# Reading a Tryptophan and Arginine Patch: Mutations in a Three-Helix Minibinder

A tryptophan on the surface is an unusual gift to a binder: broad, flat and greasy, yet able to sit beside charged neighbors. The target here, a phospholipase D-like domain-containing protein from Methylobacter, shows one amid other aromatic residues, with arginines and lysines close by. The binder is a minibinder of 79 residues.

Structures and outcomes alike are computed, not measured: each verdict on binding reflects how a structure prediction model rated the interface.

Target sequence: MPPLSAFQVAEANIRLLSGDDWAPWFVQQVDQALTSIHLSIYMISDHWRSPEVGKLNLVDSLVKAGLRGLTCRCIIDQPHNLNRRIPFNTKAARKLQAAGWKIRIMPTGKTLHEKILLLDKQLVVIGSHNISKASAISNFDTSLAVDSAALAERIYRQFWQRWRVAVPFVADVWLR

Starting binder sequence: SDDDDSDDDEALEKLIKEMLSESGEGDDDDKRKQYRAAYNMIKDKLGDGSLAEILAIMKDVMEEMIEDDREMEEELEEQ

Predicted structure:
């Protein structure tokens, strides 16, 4: 694994997302994506439908992207039940898969703790925001959106390294 | 359990060998480990599912993985 300082970008347009602006911005960017979305995410949740957030449903935007026919790939941390009958992440994963997303689960070993969105192999969004109600309205989270083809290529290669050892999500198995 | 684990292992290994041979990846240890991990996760979740049901799901899963990985490898080569 290369050192964290091994990759540098000379210049990039960067947007700081650290407040109420993240969720509307996320929805806008996902809705505007033209070719592909790659998502590596620790937590993705579809259990919140409040009126305050209903206009800005993060998972619904991702579902719509899949329905538009974009190339959509997602890697999630291995689901666990968190004292529930239905394992963590699985409801959102089923919804995305039904919309044409390819979903994989990291096998046991290391936690997939990433929160990385790659749009159109050009825009990299990275930081602390999960795809969750908490990140949309209650956590102190910070992310950067970095418009850089060089960084996007590096992140895409990293996504592939995860993807090539991850295991497909099979909704009928996980949601029985 | 109503089956001998050694019979399950033989059937799984035969299927994995067939899929790796068809994909041209017969010597890829990482792929074999990946397929075994998929089988273990599926078997764990199905519990009392028959071996035939588990292997049918595994076959579909492995076919999807082969196609998806080929697509992504091609995308990486086009950069």
């Amino acid at each position: 694994m290369p050192p964290l300082s091994a990759f540098q970008v000379a210049e990039a347009n960067i947007r700081l997302l650290s407040g109420d602006d993240w969720a509307p911005w996320f929805v806008q960017q996902v809705d505007q994506a033209l070719t592909s979305i790659h998502l590596s995410i620790y937590m993705i949740s579809d259990h919140w439908r409040s009126p305050e957030v209903g206009k800005l449903n993060l998972v619904d935007s991702l579902v719509k992207a899949g329905l538009r026919g974009l190339t959509c790939r997602c890697i999630i941390d291995q689901p666990h039940n968190l004292n529930r009958r239905i394992p963590f992440n699985t409801k959102a994963a089923r919804k995305l898969q039904a919309a044409g997303w390819k979903i994989r689960i990291m096998p046991t070993g290391k936690t997939l703790h990433e929160k990385i969105l790659l749009l159109d192999k050009q825009l990299v969004v990275i930081g602390s925001h999960n795809i969750s109600k908490a990140s949309a309205i209650s956590n102190f989270d910070t992310s950067l959106a970095v418009d850089s083809a060089a960084l996007a290529e590096r992140i895409y290669r990293q996504f592939w390294q995860r993807w090539r050892v991850a295991v497909p999500f099979v909704a009928d198995v996980w949601l029985r | 359990s109503d089956d001998d684990d050694s019979d399950d292992d033989e059937a799984l290994e035969k299927l994995i060998k067939e899929m790796l041979s068809e994909s041209g990846e017969g010597d890829d240890d990482d792929k074999r480990k990946q397929y075994r991990a998929a089988y273990n996760m599926i078997k764990d979740k199905l519990g009392d599912g028959s071996l035939a049901e588990i292997l049918a799901i595994m076959k579909d899963v492995m076919e999807e993985m082969i196609e998806d990985d080929r697509e992504m490898e091609e995308e990486l080569e086009e950069q």

That tryptophan is W160 of the target. In the starting model, the binder's helix 3 lays M72 among W160, Y156, F159 and W163, while its acids D69 and E75 pair with target bases. Helix 2 covers a greasier stretch that includes V167, V173 and W174. Each mutant below is built on the running best, the best design so far, which at first is the starting design.

## I57M, M65L and Q79R

Two greasy residues of helix 3 change, along with one in the loop after it. In the binder, I57 rests on the target's V173, M65 on P168, and Q79 on Y156. Can you please tell me, is the I57M, M65L, Q79R mutant better, worse, or the same as the running best for binding the target?

It is predicted to be worse, so the running best stays. M57 still meets V173, L65 keeps P168 and adds R104, and R79 turns to E153. Binder D28 even gains a salt bridge with R164. These contacts don't explain the drop.

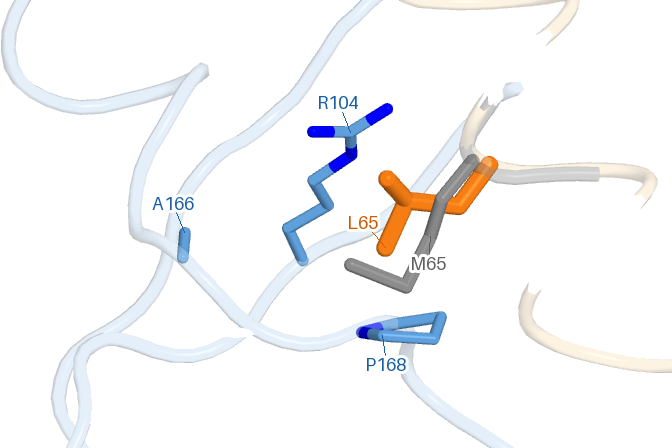
M65L, with the old side chain in gray, the new one in orange, and the target's R104, A166 and P168 in blue. The close-ups each come from a single predicted structure, whose polar contacts are dashed; the text counts only contacts that most of the models share.

## E53D, E73D and E75T

Three glutamates on helix 3 change. E53 forms a salt bridge with the target's R176, and E73 lies against W160. E75 does the most: salt bridges with R73 and K121, plus a hydrogen bond to Y156. Does the mutant gain or lose affinity for the target compared with the running best?

It is predicted to lose affinity, and is dropped. The model gives no dependable placement for the new side chains. The aspartates keep their charge on a shorter side chain, but threonine has none to offer R73 and K121, which may be part of the cost.

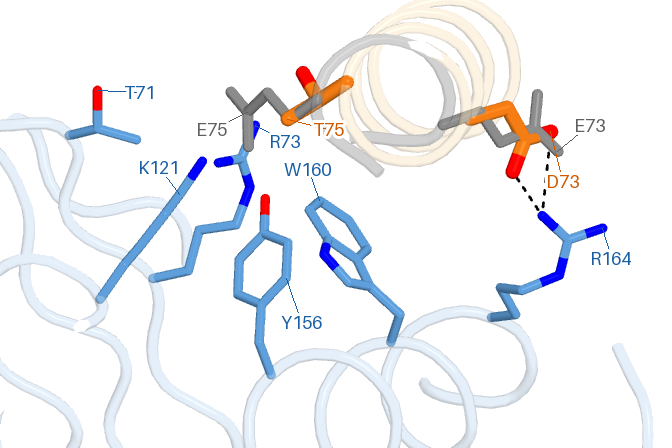
E75T and E73D beside the target's R73, K121, Y156 and W160.

## D30L, A38K and K45S

All three positions are on helix 2. D30 forms a salt bridge with the target's R164, small A38 sits against V167, and K45 lies along V173 and W174. Do D30L, A38K and K45S together strengthen the binding of the binder to the target?

No, binding is predicted to get much weaker, and the running best stands. No reliable contacts can be read for the new residues. A plausible cost is the charge that A38K brings to greasy V167, though the three mutations can't be separated.

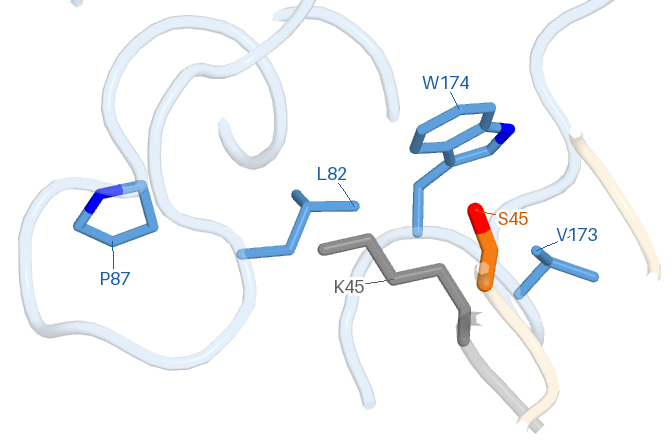
K45S near the target's V173 and W174, with L82 and P87 also drawn.

## E64W and E71Y

On helix 3, E64 has no lasting contact with the target, and E71 only just reaches R73. Both acids become large aromatics. Is binding gained or reduced with E64W and E71Y?

Reduced, according to the prediction, so neither mutation is kept. The new side chains have no trustworthy placement. One possible reason is that E71Y removes a negative charge near the positive R73, but the pair was tested together.

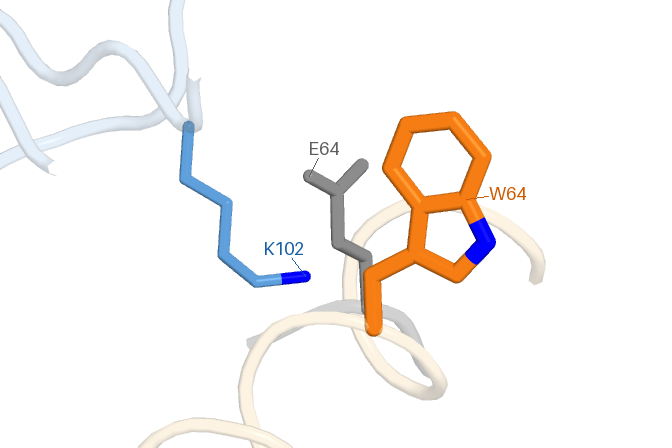
E64W, with the target's K102.

## K31W, V61W and M72W

This mutant brings in three tryptophans. K31, on helix 2, is only marginally in contact with the target's R164. On helix 3, V61 rests on P168, and M72 sits among R73, Y156, F159, W160 and W163. I hope you don't mind my asking, but do these mutations reduce how well the binder holds onto the target?

Yes, the hold is predicted to be greatly reduced, and the running best is unchanged. The new contacts can't be read with confidence. Tryptophan is bulkier than any residue it replaces here, so crowding is a fair guess.

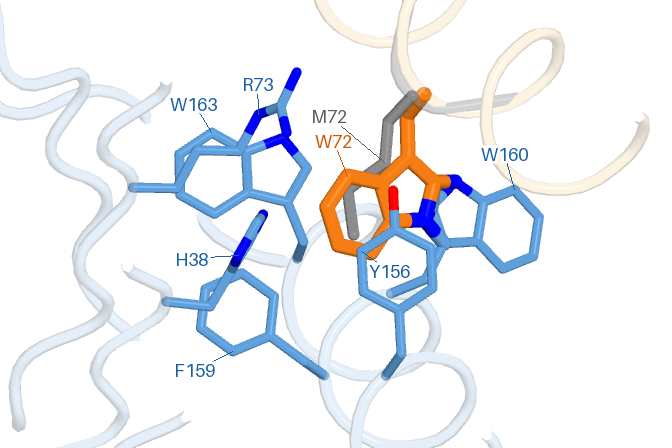
M72W among the target's H38, R73, Y156, F159, W160 and W163.

## Q34N

Q34, on helix 2, hydrogen-bonds through its side chain to the backbone of the target's R164 and A166, and lies against V165. Asparagine has the same amide on a shorter side chain. Is the Q34N mutant better, worse, or the same as the running best for binding the target?

Better, by prediction, and Q34N is carried forward. N34 keeps V165 and the hydrogen bond to the backbone of R164 but loses the one to A166. Elsewhere, binder E71 now forms a salt bridge with R73. The amide is evidently tolerated at the shorter length, but the contacts don't show clearly why the mutant improves.

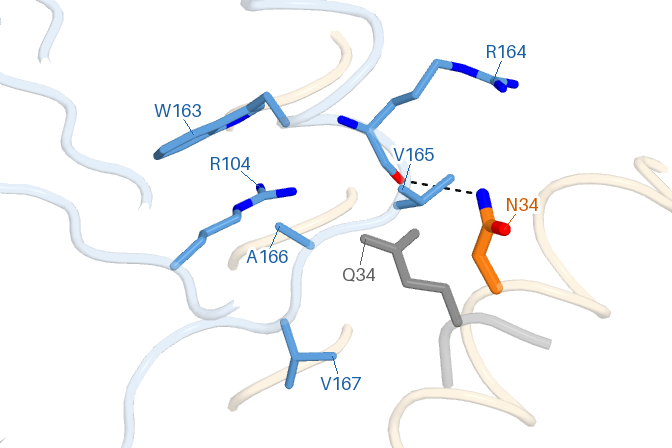
Q34N with the target's R164, V165, A166 and V167, and R104 and W163 nearby.

## L46P, E53R and E75Q

L46, on helix 2, nestles against the target's V173 and R176. On helix 3, E53 forms a salt bridge with R176, and E75 has its salt bridges with R73 and K121 and its hydrogen bond to Y156. Explain whether this mutant gains or loses affinity compared with the running best.

It loses affinity in the prediction, and is set aside. P46 has no lasting contact, R53 sits near the equally positive R176, and Q75 keeps hydrogen bonds to R73 and Y156 but no salt bridge. Binder E25 and D28 gain salt bridges with R164, while N34 loses its hydrogen bond there. Repulsion between R53 and R176 is a likely contributor.

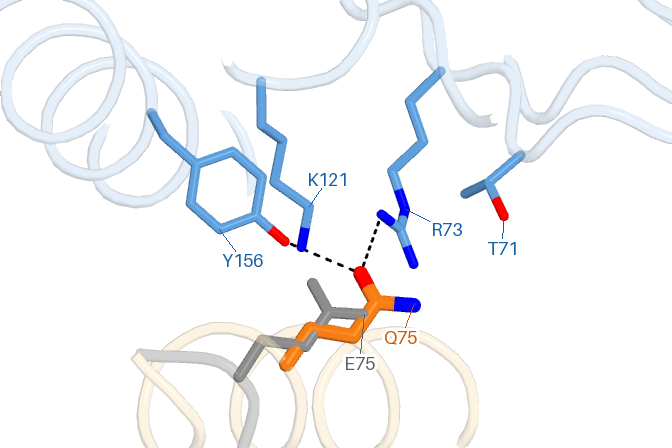
E75Q with the target's T71, R73, K121 and Y156.

## E71D

In the running best, E71 on helix 3 forms a salt bridge with the target's R73. Aspartate carries the same charge on a shorter side chain. Does E71D strengthen the binding of the binder to the target?

No, binding is predicted to stay about the same, and E71 is retained. D71 has only a marginal contact with R73, and binder I57 loses its contact with V170. Keeping a negative charge near R73 may be enough to hold the prediction level.

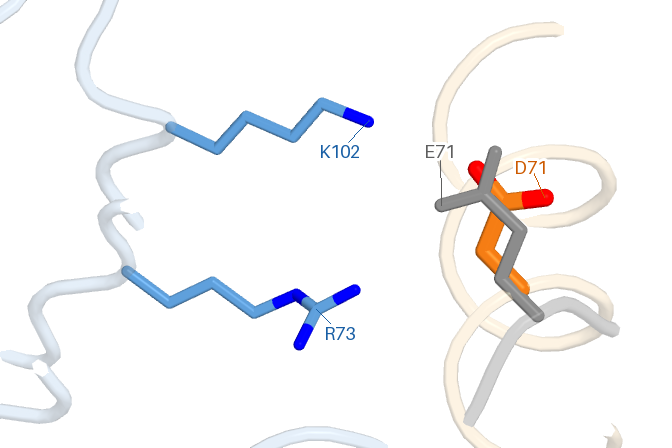
E71D near the target's R73 and K102.

## L46F

L46 of the binder fills a spot against the target's V173 and R176. Here it becomes phenylalanine, with nothing else altered. Is binding gained or reduced with L46F?

Reduced, and by a large margin in the prediction, so L46 stays. The model doesn't place the mutant reliably, so its contacts can't be read. Phenylalanine is greasy too, which points to size or shape: the ring probably doesn't fit where leucine does.

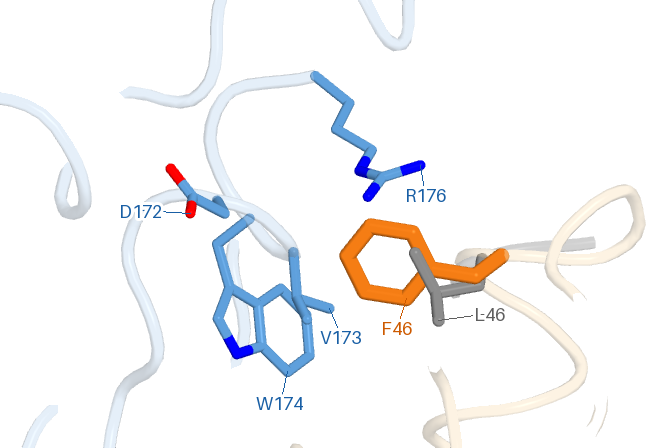
L46F laid onto the earlier design's pose, near the target's V173, W174 and R176, with D172 also drawn.

## D69N and M72F

Both residues are on helix 3. D69 forms a salt bridge with the target's R104 and touches W160. M72 lies among R73, Y156, W160 and W163. I hope you don't mind my asking, but do D69N and M72F reduce how well the binder holds onto the target?

No, the hold is predicted to become firmer, and both mutations join the running best. N69 hydrogen-bonds to R104 and to the backbone of R164, and still meets W160. F72 keeps its neighbors and adds H38 and F159. Some polar contacts go, including the salt bridges from E71 to R73 and from E75 to K121. An aromatic ring among aromatic residues is a likely benefit, though D69N may share the credit.

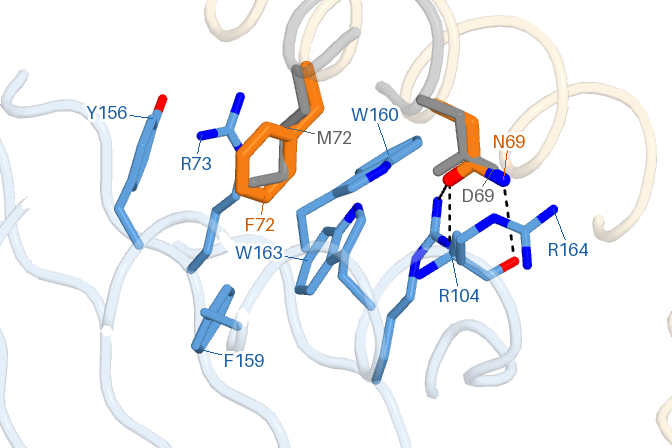
M72F and D69N among the target's R73, R104, Y156, F159, W160, W163 and R164.

## L20I, D68E and E78L

L20, on helix 1, and E78, near the end of helix 3, have no lasting contact with the target. D68, on helix 3, forms a salt bridge with K102. Can you please tell me, is this mutant better, worse, or the same as the running best for binding the target?

The prediction says better, and all three mutations are carried forward. E68 keeps K102 and adds a salt bridge with R104, while I20 and L78 remain out of contact. Binder D30 also pairs with R164 again. The longer acid's second partner is a reasonable explanation, but the other two mutations can't be ruled out.

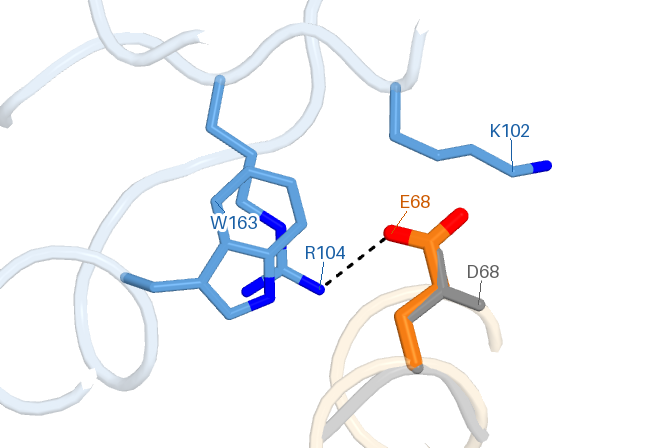
D68E with the target's K102, R104 and W163.

## G26P

G26 sits in the loop before helix 2, out of contact with the target. Does the G26P mutant gain or lose affinity compared with the running best?

It is predicted to lose affinity, and G26 is kept. P26 touches nothing on the target either, but helix 2 changes its contacts: D30 loses its salt bridge with R164, and M41 gives up V167 for P107. Proline is far more rigid than glycine, so the loop may no longer present the helix as well.

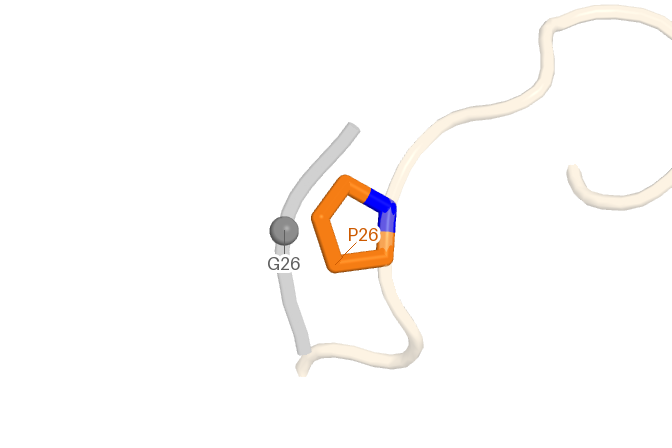
G26P, with no target residue close enough to be drawn.

## M41R, E68Q, E75V and L76E

On helix 2, M41 lies against the target's Q78, I105, V167 and W174. On helix 3, E68 pairs with K102 and R104, E75 pairs with R73 and hydrogen-bonds to Y156, and L76 rests on Y156, R157 and W160. Do these four mutations strengthen the binding of the binder to the target?

No, binding is predicted to get far weaker, and none is kept. The new contacts can't be read reliably. The mutant puts charges where two greasy side chains were and removes two charges that had partners, a mismatch that plausibly accounts for much of the loss.

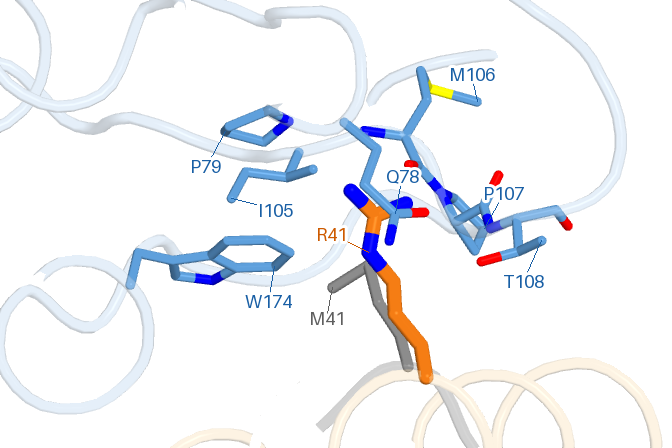
M41R laid onto the earlier design's pose, near the target's Q78, I105, P107 and W174, with P79, M106 and T108 also drawn.

## M65I and E75A

M65 rests on the target's P168, and E75 has its salt bridge with R73 and hydrogen bond to Y156. Both are on helix 3. Is binding gained or reduced with M65I and E75A?

Reduced, and heavily, in the prediction, so the running best stays. I65 keeps P168, but A75 is left with a faint contact to Y156. The salt bridges from D30 to R164 and from E53 to R176 also go, as does L46's contact with V173. Losing the charge at position 75 is a likely factor.

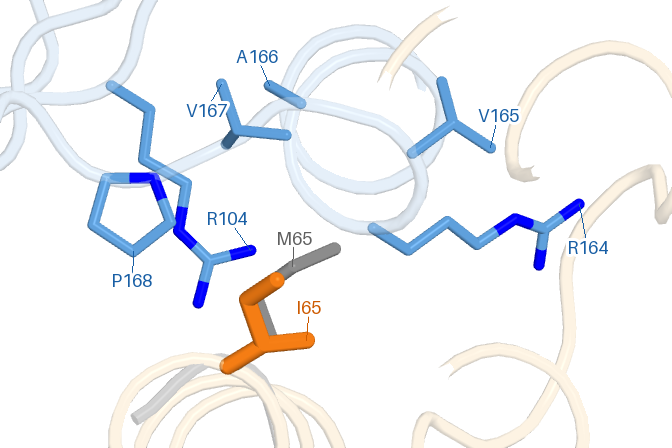
M65I with the target's P168, and R104, R164, V165, A166 and V167 around it.

## A38M, V61F, E73F and L76V

A38, on helix 2, touches the target's V167. On helix 3, V61 touches P168, E73 touches W160, and L76 touches Y156, R157 and W160. I hope you don't mind my asking, but do these mutations reduce how well the binder holds onto the target?

Yes, the predicted hold is much reduced, and all four are dropped. Yet every new residue keeps its old partners, F61 adds V170, and V76 adds a backbone hydrogen bond to R157. Elsewhere, D30 loses R164, N34 moves from V165 to P107, and M41 loses I105. The contacts at the mutated positions don't explain the result.

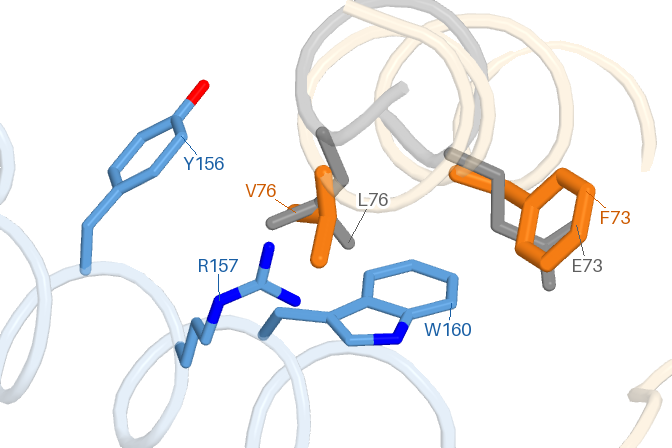
L76V and E73F with the target's Y156, R157 and W160.

## G24K, D44A, E64T and E73K

G24, in a loop, and D44, on helix 2, don't touch the target. On helix 3, E64 sits against P168 and E73 against W160. Is this mutant better, worse, or the same as the running best for binding the target?

Better, by prediction, and all four mutations are carried forward. T64 keeps P168, K73 keeps W160, and the other two stay out of contact. E68 even loses its salt bridge with K102. The contacts don't reveal the source of the gain, and it can't be assigned to any one mutation.

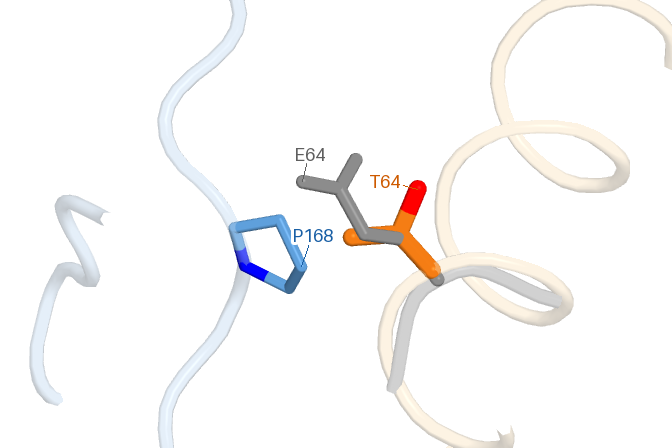
E64T beside the target's P168.

## D30E

In the running best, D30 on helix 2 makes only slight contact with the target's R164. Glutamate is the longer acid. Explain whether the D30E mutant gains or loses affinity compared with the running best.

Neither: affinity is predicted to be about the same, and D30 stays. E30 does form a salt bridge with R164, but this doesn't lift the prediction. With the same charge at both lengths, the change may simply be too small to matter.

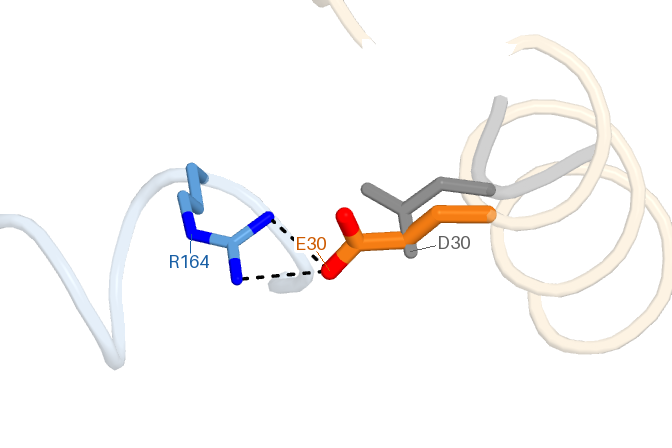
D30E with the target's R164.

## E10A and D30E

The same change at D30 now comes with one on helix 1, where E10 has no lasting contact with the target. Does this pair strengthen the binding of the binder to the target?

No, binding is again predicted to stay about the same, and the running best is unchanged. E30 pairs with R164 and A10 touches nothing. E10 was already out of contact, so a neutral result is unsurprising.

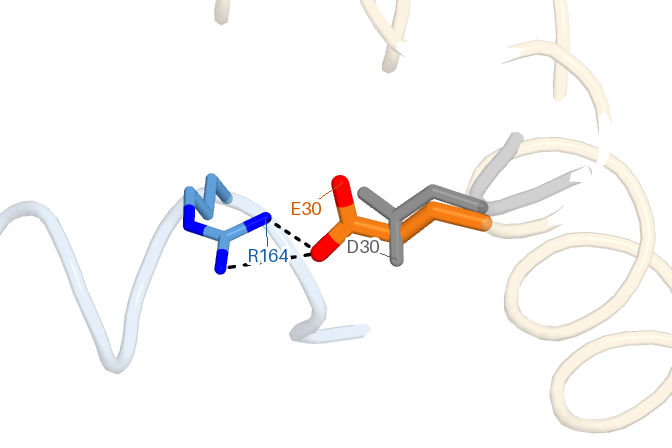
D30E, here paired with E10A, with the target's R164.

## The best design

The best design overall is the G24K, D44A, E64T, E73K mutant, which also carries Q34N, D69N, M72F, L20I, D68E and E78L. It is predicted to bind far better than the starting design.

Final binder sequence: SDDDDSDDDEALEKLIKEMISESKEGDDDDKRKNYRAAYNMIKAKLGDGSLAEILAIMKDVMETMIEENREFKEELELQ

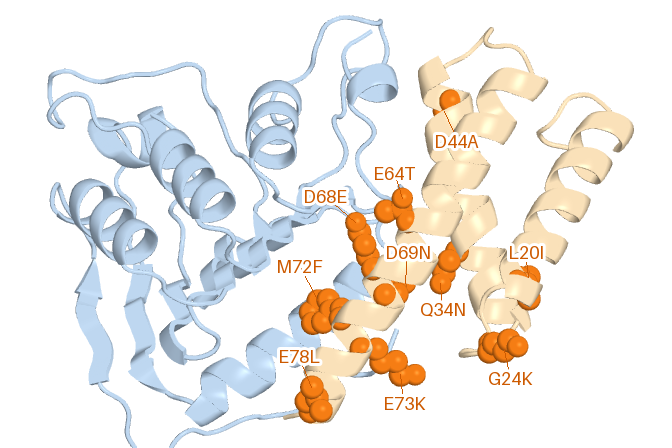
The whole final complex, with the target in pale blue, the binder in pale orange, and the side chains that differ from the start as orange spheres.

## What this target wants from a binder

The predictions favor a ring at binder position 72, among the target's Y156, F159, W160 and W163. Phenylalanine came in with a gain and tryptophan with a large loss, each alongside other mutations. Next to it, asparagine at 69 can hydrogen-bond to R104 and R164.

Around this center they favor acids facing bases: E75 toward R73, E68 toward R104, E71 toward K102 and E53 toward R176. Every mutant that changed E75 or E53 fared worse, though always in company. Length matters less at 71 and 30, where swapping one acid for the other made little difference.

Helix 2 calls for greasy contacts: M41 against I105, V167 and W174, and L46 against V173. L46F is the clearest warning, since it was tested alone. Small A38 also looks worth keeping, as both mutants that enlarged it did much worse. N34 is supported by a test of its own.

On helix 3, V61, M65 and L76 are best left as modest greasy residues, because every mutant that altered them lost ground, again in mixed sets. Positions 64 and 73 accept threonine and lysine.

What to avoid, on these predictions, is extra bulk in filled spots, charge against greasy patches, and proline at G26, a residue that matters without touching the target.